# Substitutions in an antibody Fv modelled against a VRR-NUC domain protein

The target, a VRR-NUC domain-containing protein from a Caulobacteraceae bacterium: MRREPLERTIVAKVMAQARSLGWWVMKTHGGSYGTVVGLPDVLAIKDGRAAWIEVKRPGCDPTRVQLHRQRELASFGCAVTTVTSAADARHFLESLQ

The starting Fv, with each chain numbered sequentially: VH: EVQLQQSGAELVKPGASVKISCKASGYTFTESSANWVKQSRGKSLEWIGYIDSEEGYTNYNQRFKGKATLTVDKSSSTAYIQLNSLTSEDSAVYYCARDEGWSPTLKEYWGQGTSVTVSS VL: DIVMTQTTSSLSASLGDRVTISCRASQDVTFKLNWYQQKPDGTVKLLLYYTKVLQSGVPSRFSGSGSGTDYSLTISNLEPEDIATYYCQQHQNGRATFGGGTKLEIK

Structure prediction before any mutation:
């Protein structure tokens, strides 16, 4: 079981917070045919800025593949973070404004 | 303004247990998730753990595993910490801190603190 | 555990001064760094989150900066109400640790 019910709930809350701040949001689907491995769970876009948000349960770390992907996305100028709560995600997005 | 109301001060004997409550006042949270923090007299704040109200998921500071048990009562929006096998080292002020993940105005609120004194 | 170090435990300053409080993490905390104010009566409030974002209702004379392992809180135009102890706190991956605190006193 790669995702626990709590992580799925956190993703939903993250997306709701991003929308309330005016970001366009999309949930990614890891492991789908033709997708890049290790993509963060949520992509948010506002005013031409891309923000990638990896979601983990409290006490869980990103995998090595996920960390590599985050560094790669950051090297292309995207804002990137890992969060364990909707509050973390909101705070991150507010810091970009 | 929203305030978190914690239960009153406790004076207890070594070996006893105490249970501290943390309830929202003035503003109703739909979720009762909480962080708990300890502060011994004259010392820094120390994070104890987190509990999620939806599924009761807990994440403890390793130092407090076996000492602290976090629970929630969703029907009353109340978070609890139980401290077991108390010693003088457990004498401290205990704080709860909560936010609401669904509110667009996400804010972190702190309780007033609950003093626990373990008699010498 | 990520250890947070505030090397200055106590700081004296005059009204109107600009003070800077430092905080160092034992490893990269990726901007997940909060600042808390504890008044002498024990009241704790979040001042800044995610390194530099002010909590609602916090005066703009408070500001934060930093990255990686090095973070700071700056208070400009110091006022009497700023007498407090200031704690940094990291929450990387949902596991929180606090610095030792810096007590600010007014001369």
């Amino acid at each position: 079981m790669r995702r626990e019910p709590l992580e799925r709930t956190i993703v939903a809350k993250v997306m709701a917070q991003a929308r309330s701040l005016g970001w366009w949001v999309m949930k990614t689907h890891g492991g789908s045919y033709g997708t890049v491995v290790g993509l963060p769970d949520v992509l948010a876009i506002k005013d031409g800025r891309a923000a990638w948000i990896e979601v983990k349960r409290p006490g869980c770390d990103p995998t090595r593949v996920q960390l590599h992907r985050q560094r790669e996305l950051a090297s292309f100028g995207c804002a990137v973070t890992t969060v364990t709560s909707a509050a973390d995600a909101r705070h991150f997005l507010e810091s970009l404004q | 303004e929203v305030q978190l109301q914690q239960s009153g001060a406790e004076l207890v004997k070594p070996g006893a247990s105490v249970k501290i409550s943390c309830k929202a006042s003035g503003y109703t949270f739909t979720e009762s998730s909480a962080n708990w923090v300890k502060q011994s007299r004259g010392k820094s704040l120390e994070w104890i753990g987190y509990i999620d109200s939806e599924e009761g998921y807990t994440n403890y500071n390793q130092r407090f595993k076996g000492k602290a048990t976090l629970t929630v009562d969703k029907s009353s929006s109340t978070a609890y910490i139980q401290l077991n096998s108390l010693t003088s080292e457990d004498s401290a002020v205990y704080y709860c801190a909560r936010d609401e993940g669904w509110s667009p105005t996400l804010k972190e609120y702190w309780g007033q603190g609950t003093s626990v004194t373990v008699s010498s | 555990d990520i250890v947070m170090t505030q090397t200055t435990s106590s700081l004296s300053a005059s009204l109107g001064d600009r003070v800077t409080i430092s905080c160092r993490a034992s490893q990269d905390v990726t901007f997940k760094l909060n600042w808390y104010q504890q008044k002498p009566d024990g009241t704790v409030k979040l001042l800044l989150y995610y390194t530099k974002v002010l909590q609602s209702g916090v005066p703009s004379r408070f500001s934060g900066s930093g990255s990686g392992t090095d973070y700071s809180l700056t208070i400009s135009n110091l006022e009497p109400e700023d007498i407090a102890t200031y704690y940094c706190q990291q929450h990387q991956n949902g596991r929180a640790t606090f610095g030792g605190g810096t007590k600010l006193e007014i001369k």

The heavy-chain CDR-H2 meets target L6, R57 and P58, while CDR-H3 lies against helical residues including K13, Q17 and R90. The light chain covers target G59, D61, T81, T82 and the helix from D88 to S95.

All structures and binding outcomes here are computed predictions, not laboratory measurements. Each round modifies the reference, the best design up to that point.

## CDR-H3 and the light-chain loops

With heavy-chain D99L + light-chain V53T, the binder is predicted to grip the target far worse. D99 only grazes target A87, and V53, in CDR-L2, packs against target S95. The pair removes a charge and makes a nonpolar contact more polar. The variant has no reliable pose, and the two effects cannot be separated.

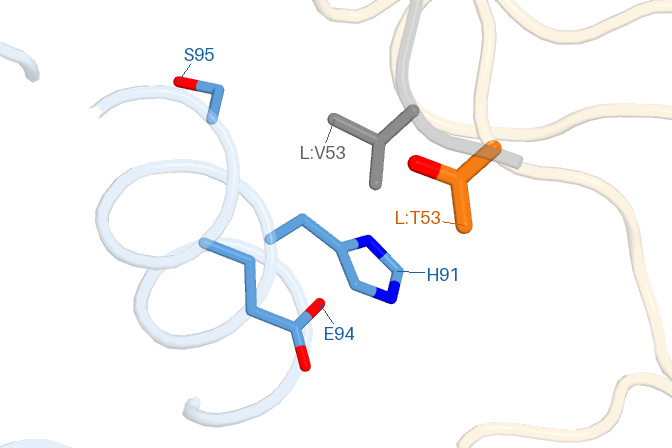
Light-chain V53T near target H91, E94 and S95, with the old side chain gray, the new one orange and target residues blue. Here and below, any dashes link polar atoms that lie close in one sampled model; the text goes by what most predictions agree on, which may be fewer bonds.

Carrying light-chain G94S, the binder is severely impaired in predicted binding. This CDR-L3 glycine brushes target T84, and the serine variant cannot be placed with confidence. The loop may need glycine's small size or backbone freedom.

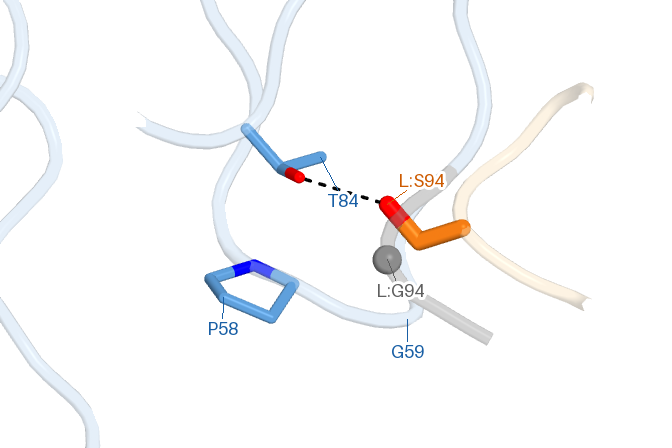
Light-chain G94S near target P58, G59 and T84.

Taken on its own, heavy-chain L106Y appears to strongly disfavor modelled binding. In CDR-H3, L106 packs against target Q17, A87 and R90. Tyrosine yields no dependable complex, perhaps because its rigid ring fits poorly where leucine sits.

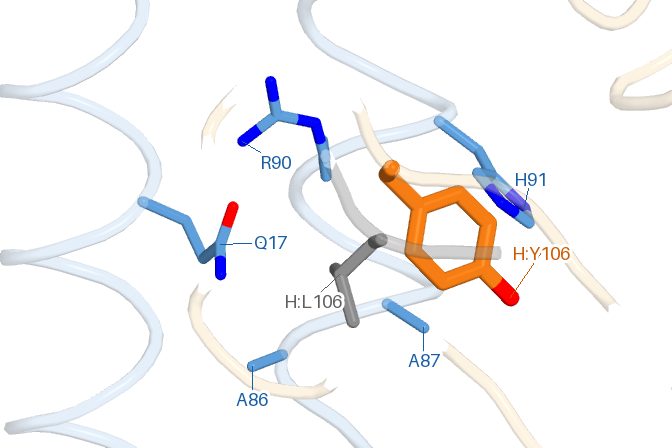
Heavy-chain L106Y near target Q17, A87 and R90.

Heavy-chain G101E + P104V amounts to a downgrade in predicted binding. G101 lightly touches target Q17 and A86, and the P104 backbone hydrogen-bonds to target R90. Replacing both glycine and proline could reshape CDR-H3, but the pose is too uncertain to show this. The starting design remains the reference.

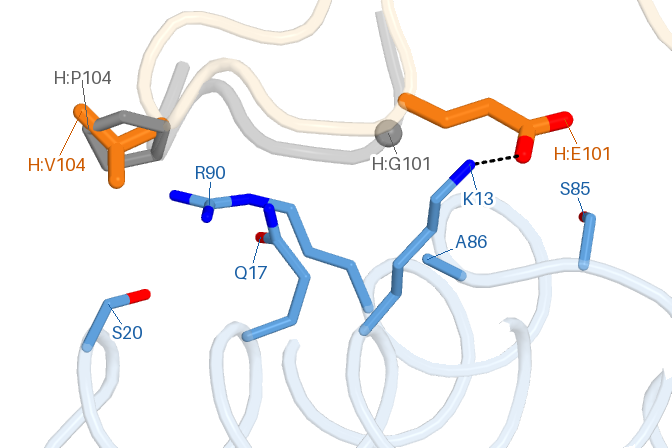
Heavy-chain G101E + P104V near target Q17, A86 and R90.

Given light-chain N93Y, the variant is expected to surpass the reference in binding. In CDR-L3, N93 hydrogen-bonds to and packs against target D61, and its backbone bonds to that of target G59. Tyrosine keeps the backbone bond and spreads its packing over target D61, P62 and T82. The broader nonpolar contact plausibly outweighs losing both the D61 hydrogen bond and the packing of light-chain V53 on target S95. N93Y is carried forward.

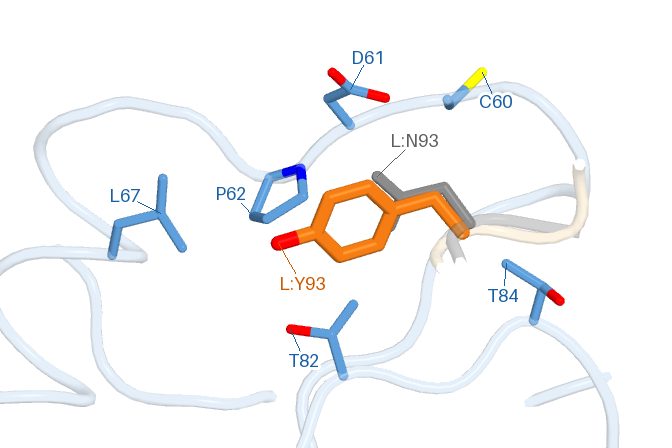
Light-chain N93Y near target D61, P62 and T82.

The light-chain G94N + R95I variant is predicted to lose much of its affinity. G94 skims target P58, G59 and T84, while R95 hydrogen-bonds to the target G59 backbone and forms a salt bridge with target D61. No reliable pose emerges. Isoleucine can make neither of arginine's bonds, although replacing the glycine could be enough to explain the loss.

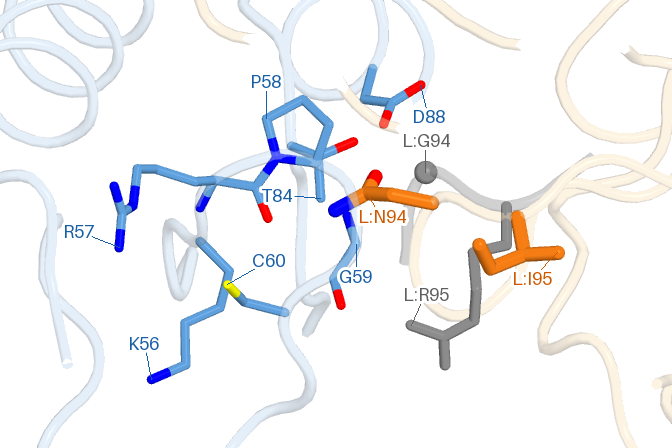
Light-chain G94N + R95I, laid onto the reference pose, near target P58, G59 and T84.

## CDR-H2 and the neighboring loops

With heavy-chain Y57R, the modelled grip on the target is far weaker. Y57, in CDR-H2, packs against target L6, R57 and P58 and hydrogen-bonds to the P58 backbone. The arginine variant finds no convincing placement, suggesting that a flexible, charged side chain cannot stand in for the ring and its hydroxyl.

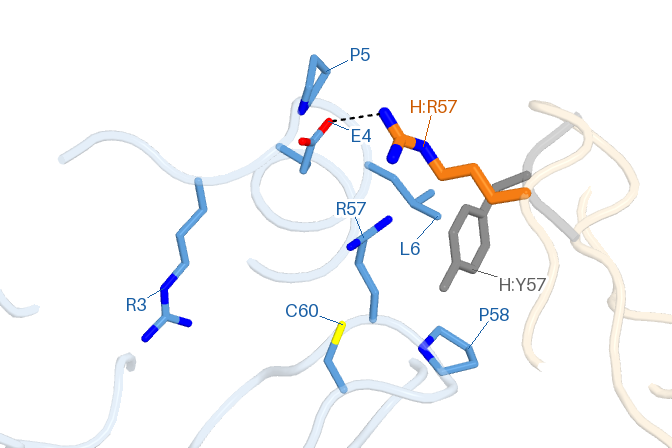
Heavy-chain Y57R near target L6, R57 and P58.

Carrying heavy-chain E54I + Y57K, the binder falls far below the reference in predicted binding. Isoleucine cannot keep the salt bridge from E54 to target K13, and lysine removes the ring beside target P58. The pose is unresolved, and either change could contribute.

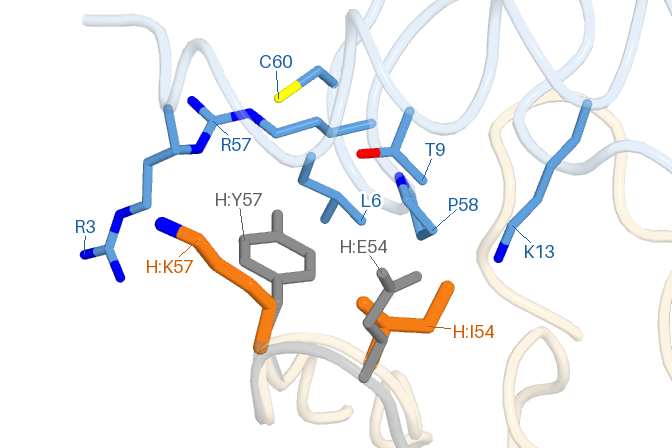
Heavy-chain E54I + Y57K, laid onto the reference pose, near target L6, K13 and P58.

Taken together, heavy-chain E55I + Y57T appear to disfavor computed binding sharply. E55 packs against target P5 and L6 and hydrogen-bonds to the L6 backbone. Isoleucine has no polar group for that bond, and threonine is probably too short to replace tyrosine at target P58. No dependable pose is available to apportion the loss.

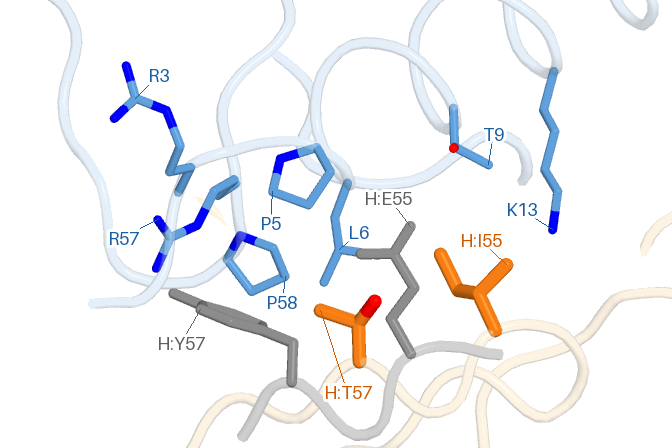
Heavy-chain E55I + Y57T near target P5, L6 and P58.

Heavy-chain Y50K + L106A is a large downgrade in predicted binding. Y50, in CDR-H2, is a second ring against target P58, and L106 rests on target Q17 and R90. The variant cannot be placed reliably, possibly because it gives up nonpolar packing at two separate patches.

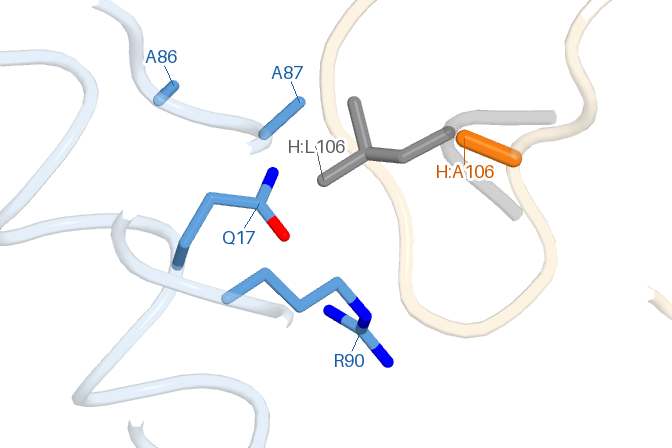
Heavy-chain L106A, laid onto the reference pose, near target Q17, A87 and R90.

Given heavy-chain D99P + light-chain G94I, binding is expected to fall far short of the reference. D99 has no persistent target contact, and G94 lies close to target P58, G59 and T84. Proline restricts the backbone and isoleucine adds bulk, so either could distort its loop. No trustworthy pose results, as with the other G94 replacements.

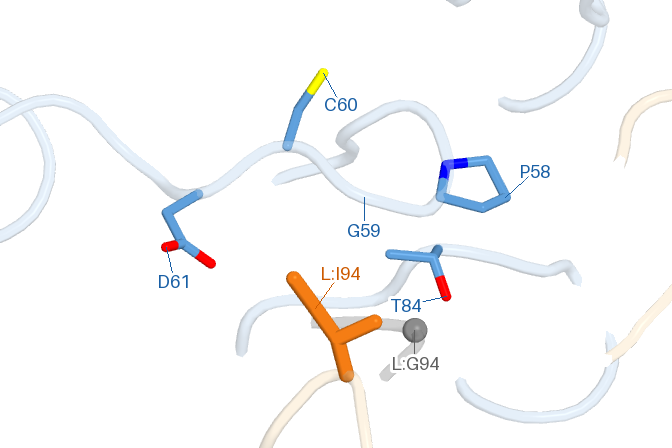
Light-chain G94I near target P58, G59 and T84.

The heavy-chain E55Y variant is predicted to gain affinity. Tyrosine keeps the packing against target P5 and L6 and exchanges the hydrogen bond to the L6 backbone for one to target T9. An uncharged ring may suit this nonpolar patch better than a carboxylate, even though heavy-chain E54 loses its salt bridge with target K13. E55Y joins N93Y in the reference.

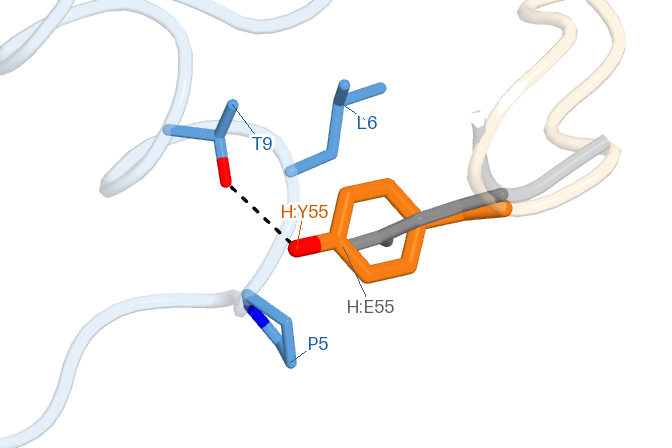
Heavy-chain E55Y near target P5, L6 and T9.

With heavy-chain Y57D, the binder is predicted to hold the target much more weakly. Aspartate still packs against target L6 but loses the contacts with target R57 and P58, including the backbone hydrogen bond. Since positive, negative and small polar replacements all accompany losses, the tyrosine itself seems to matter more than charge.

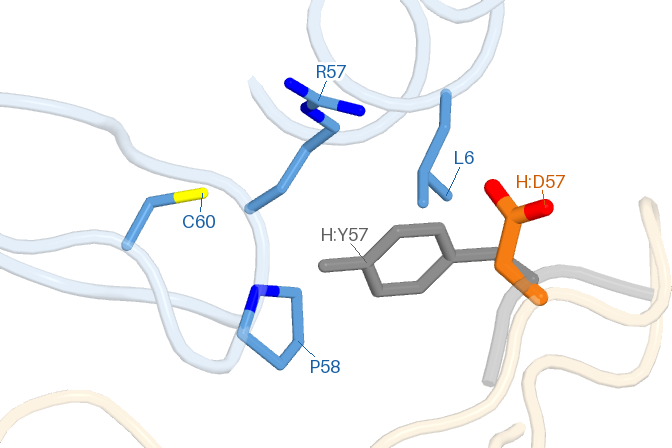
Heavy-chain Y57D near target L6, R57 and P58.

## CDR-L1, CDR-L3 and the target's T81–T82 strand

Carrying light-chain T30Q + H91Y, the binder improves on the reference in predicted binding. T30, in CDR-L1, has no lasting target contact. The longer glutamine packs against target T81 and hydrogen-bonds to target Q70 and the T82 backbone. In CDR-L3, light-chain H91 hydrogen-bonds to target D88, whereas tyrosine only brushes target D88 and H91.

The pose shifts, so that heavy-chain D52 no longer packs against target L6, nor Y55 against target P5 and L6. The glutamine contacts are a plausible source of the gain, but neither substitution is tested alone. Both enter the reference.

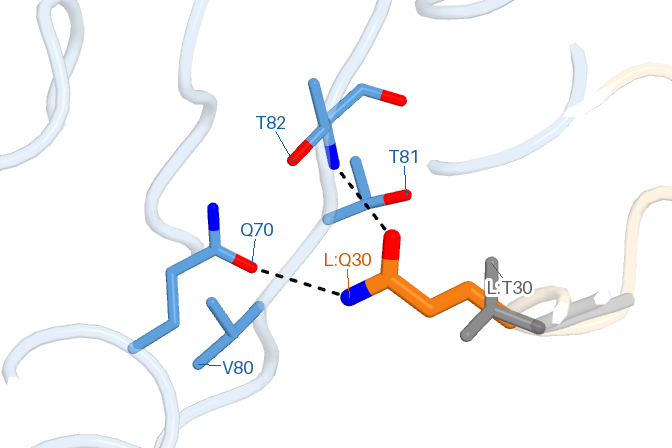
Light-chain T30Q near target Q70, T81 and T82.

## CDR-H2 and the target's N-terminal segment

Taken on its own in this new reference, heavy-chain Y57D appears highly unfavorable to modelled binding. Y57 now packs against target E4, P5 and P58 and retains its bond to the P58 backbone, while aspartate packs only against target L6. Heavy-chain E54 regains its salt bridge with target K13, and Y55 packs against target T9, but these evidently do not compensate.

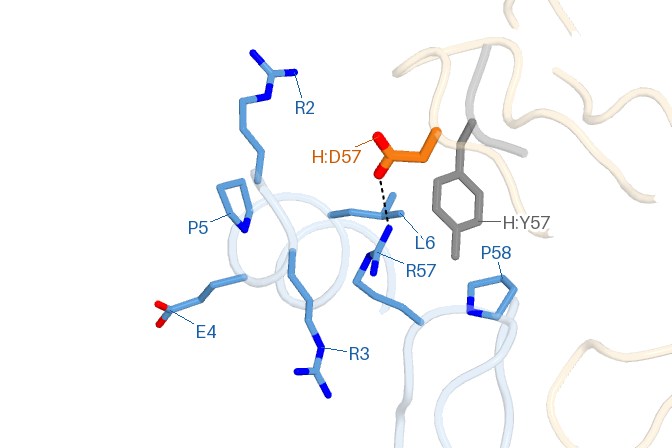
Heavy-chain Y57D near target E4, P5, L6 and P58.

Heavy-chain S53A + Y57D is a steep downgrade in computed binding. CDR-H2 position 53 makes no stable target contact with either side chain. D57 trades the tyrosine contacts for a salt bridge with target R3 and packing against target L6. Heavy-chain E100 gains bonds to target R90 and H91, and light-chain K32 packs against target D88, but light-chain Q30 loses its contacts with target Q70, T81 and T82. Y57D alone is enough for a loss of this size.

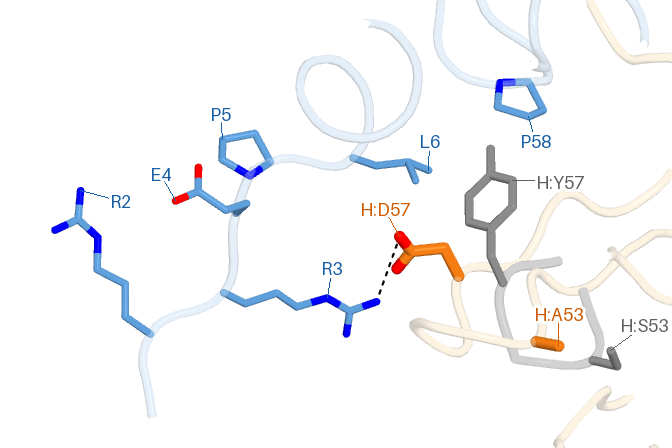
Heavy-chain S53A + Y57D near target R3, L6 and P58.

Given heavy-chain A34M + Y57D, the variant is expected to bind less well than the reference. Neither alanine nor methionine at CDR-H1 position 34 holds a target contact. D57 packs against and forms a salt bridge with target R3, again leaving P58. Heavy-chain E100 gains a hydrogen bond to target H91, and W102 packs against target K13. The loss is milder than with Y57D alone, though the contacts do not explain how methionine would soften it.

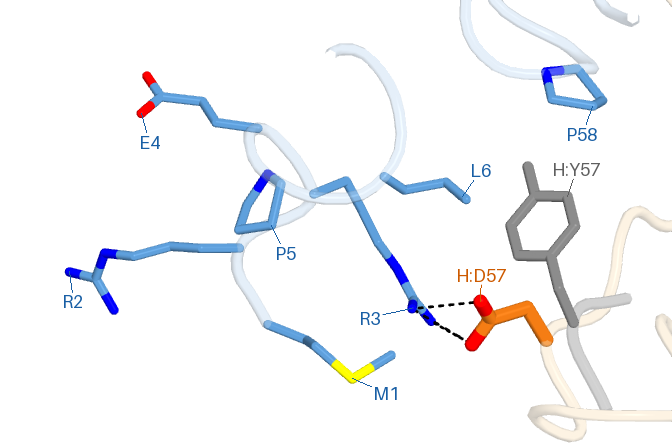
Heavy-chain Y57D near target R3, P5 and P58.

## The resulting interface

The best design combines heavy-chain E55Y with light-chain T30Q, H91Y and N93Y. It has a confidently modelled interface and is predicted to bind far better than the starting Fv.

Its sequence: VH: EVQLQQSGAELVKPGASVKISCKASGYTFTESSANWVKQSRGKSLEWIGYIDSEYGYTNYNQRFKGKATLTVDKSSSTAYIQLNSLTSEDSAVYYCARDEGWSPTLKEYWGQGTSVTVSS VL: DIVMTQTTSSLSASLGDRVTISCRASQDVQFKLNWYQQKPDGTVKLLLYYTKVLQSGVPSRFSGSGSGTDYSLTISNLEPEDIATYYCQQYQYGRATFGGGTKLEIK

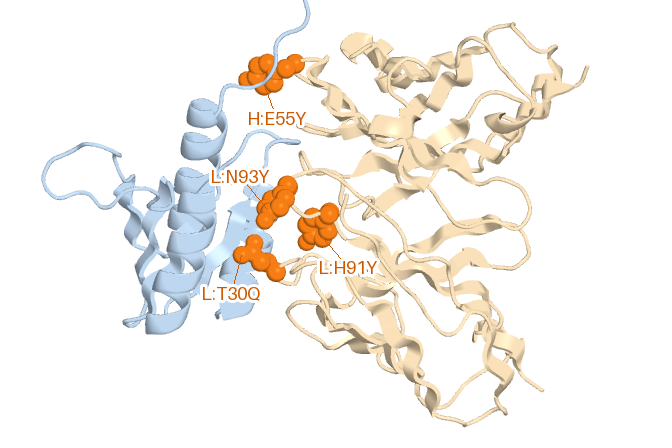
The whole complex, with the target pale blue, the binder pale orange and side chains that differ from the start as orange spheres.

The predictions favor a binder that surrounds the target's P58–P62 loop with aromatic rings and backbone hydrogen bonds. Heavy-chain Y50 and Y57 pack against target P58, and light-chain Y93 covers target D61, P62 and T82. Light-chain R95 supplies a positive charge for target D61 and a bond to the G59 backbone.

Along the target's T81–T82 strand, the favored design uses long hydrogen-bonding side chains, light-chain Q30 and K32. Light-chain Y49 and Y50 and heavy-chain K107 meet the helix around target H91, and heavy-chain W102 packs against target I10. Tyrosine is preferred to glutamate at heavy-chain 55, although its packing changes with the pose.

The predictions argue most consistently against replacing heavy-chain Y57, even when a salt bridge is gained. They also favor keeping light-chain G94 and avoiding a bulky ring at heavy-chain 106. Heavy-chain D99, G101 and P104 change only in unfavorable pairs, so the case for preserving each is less certain.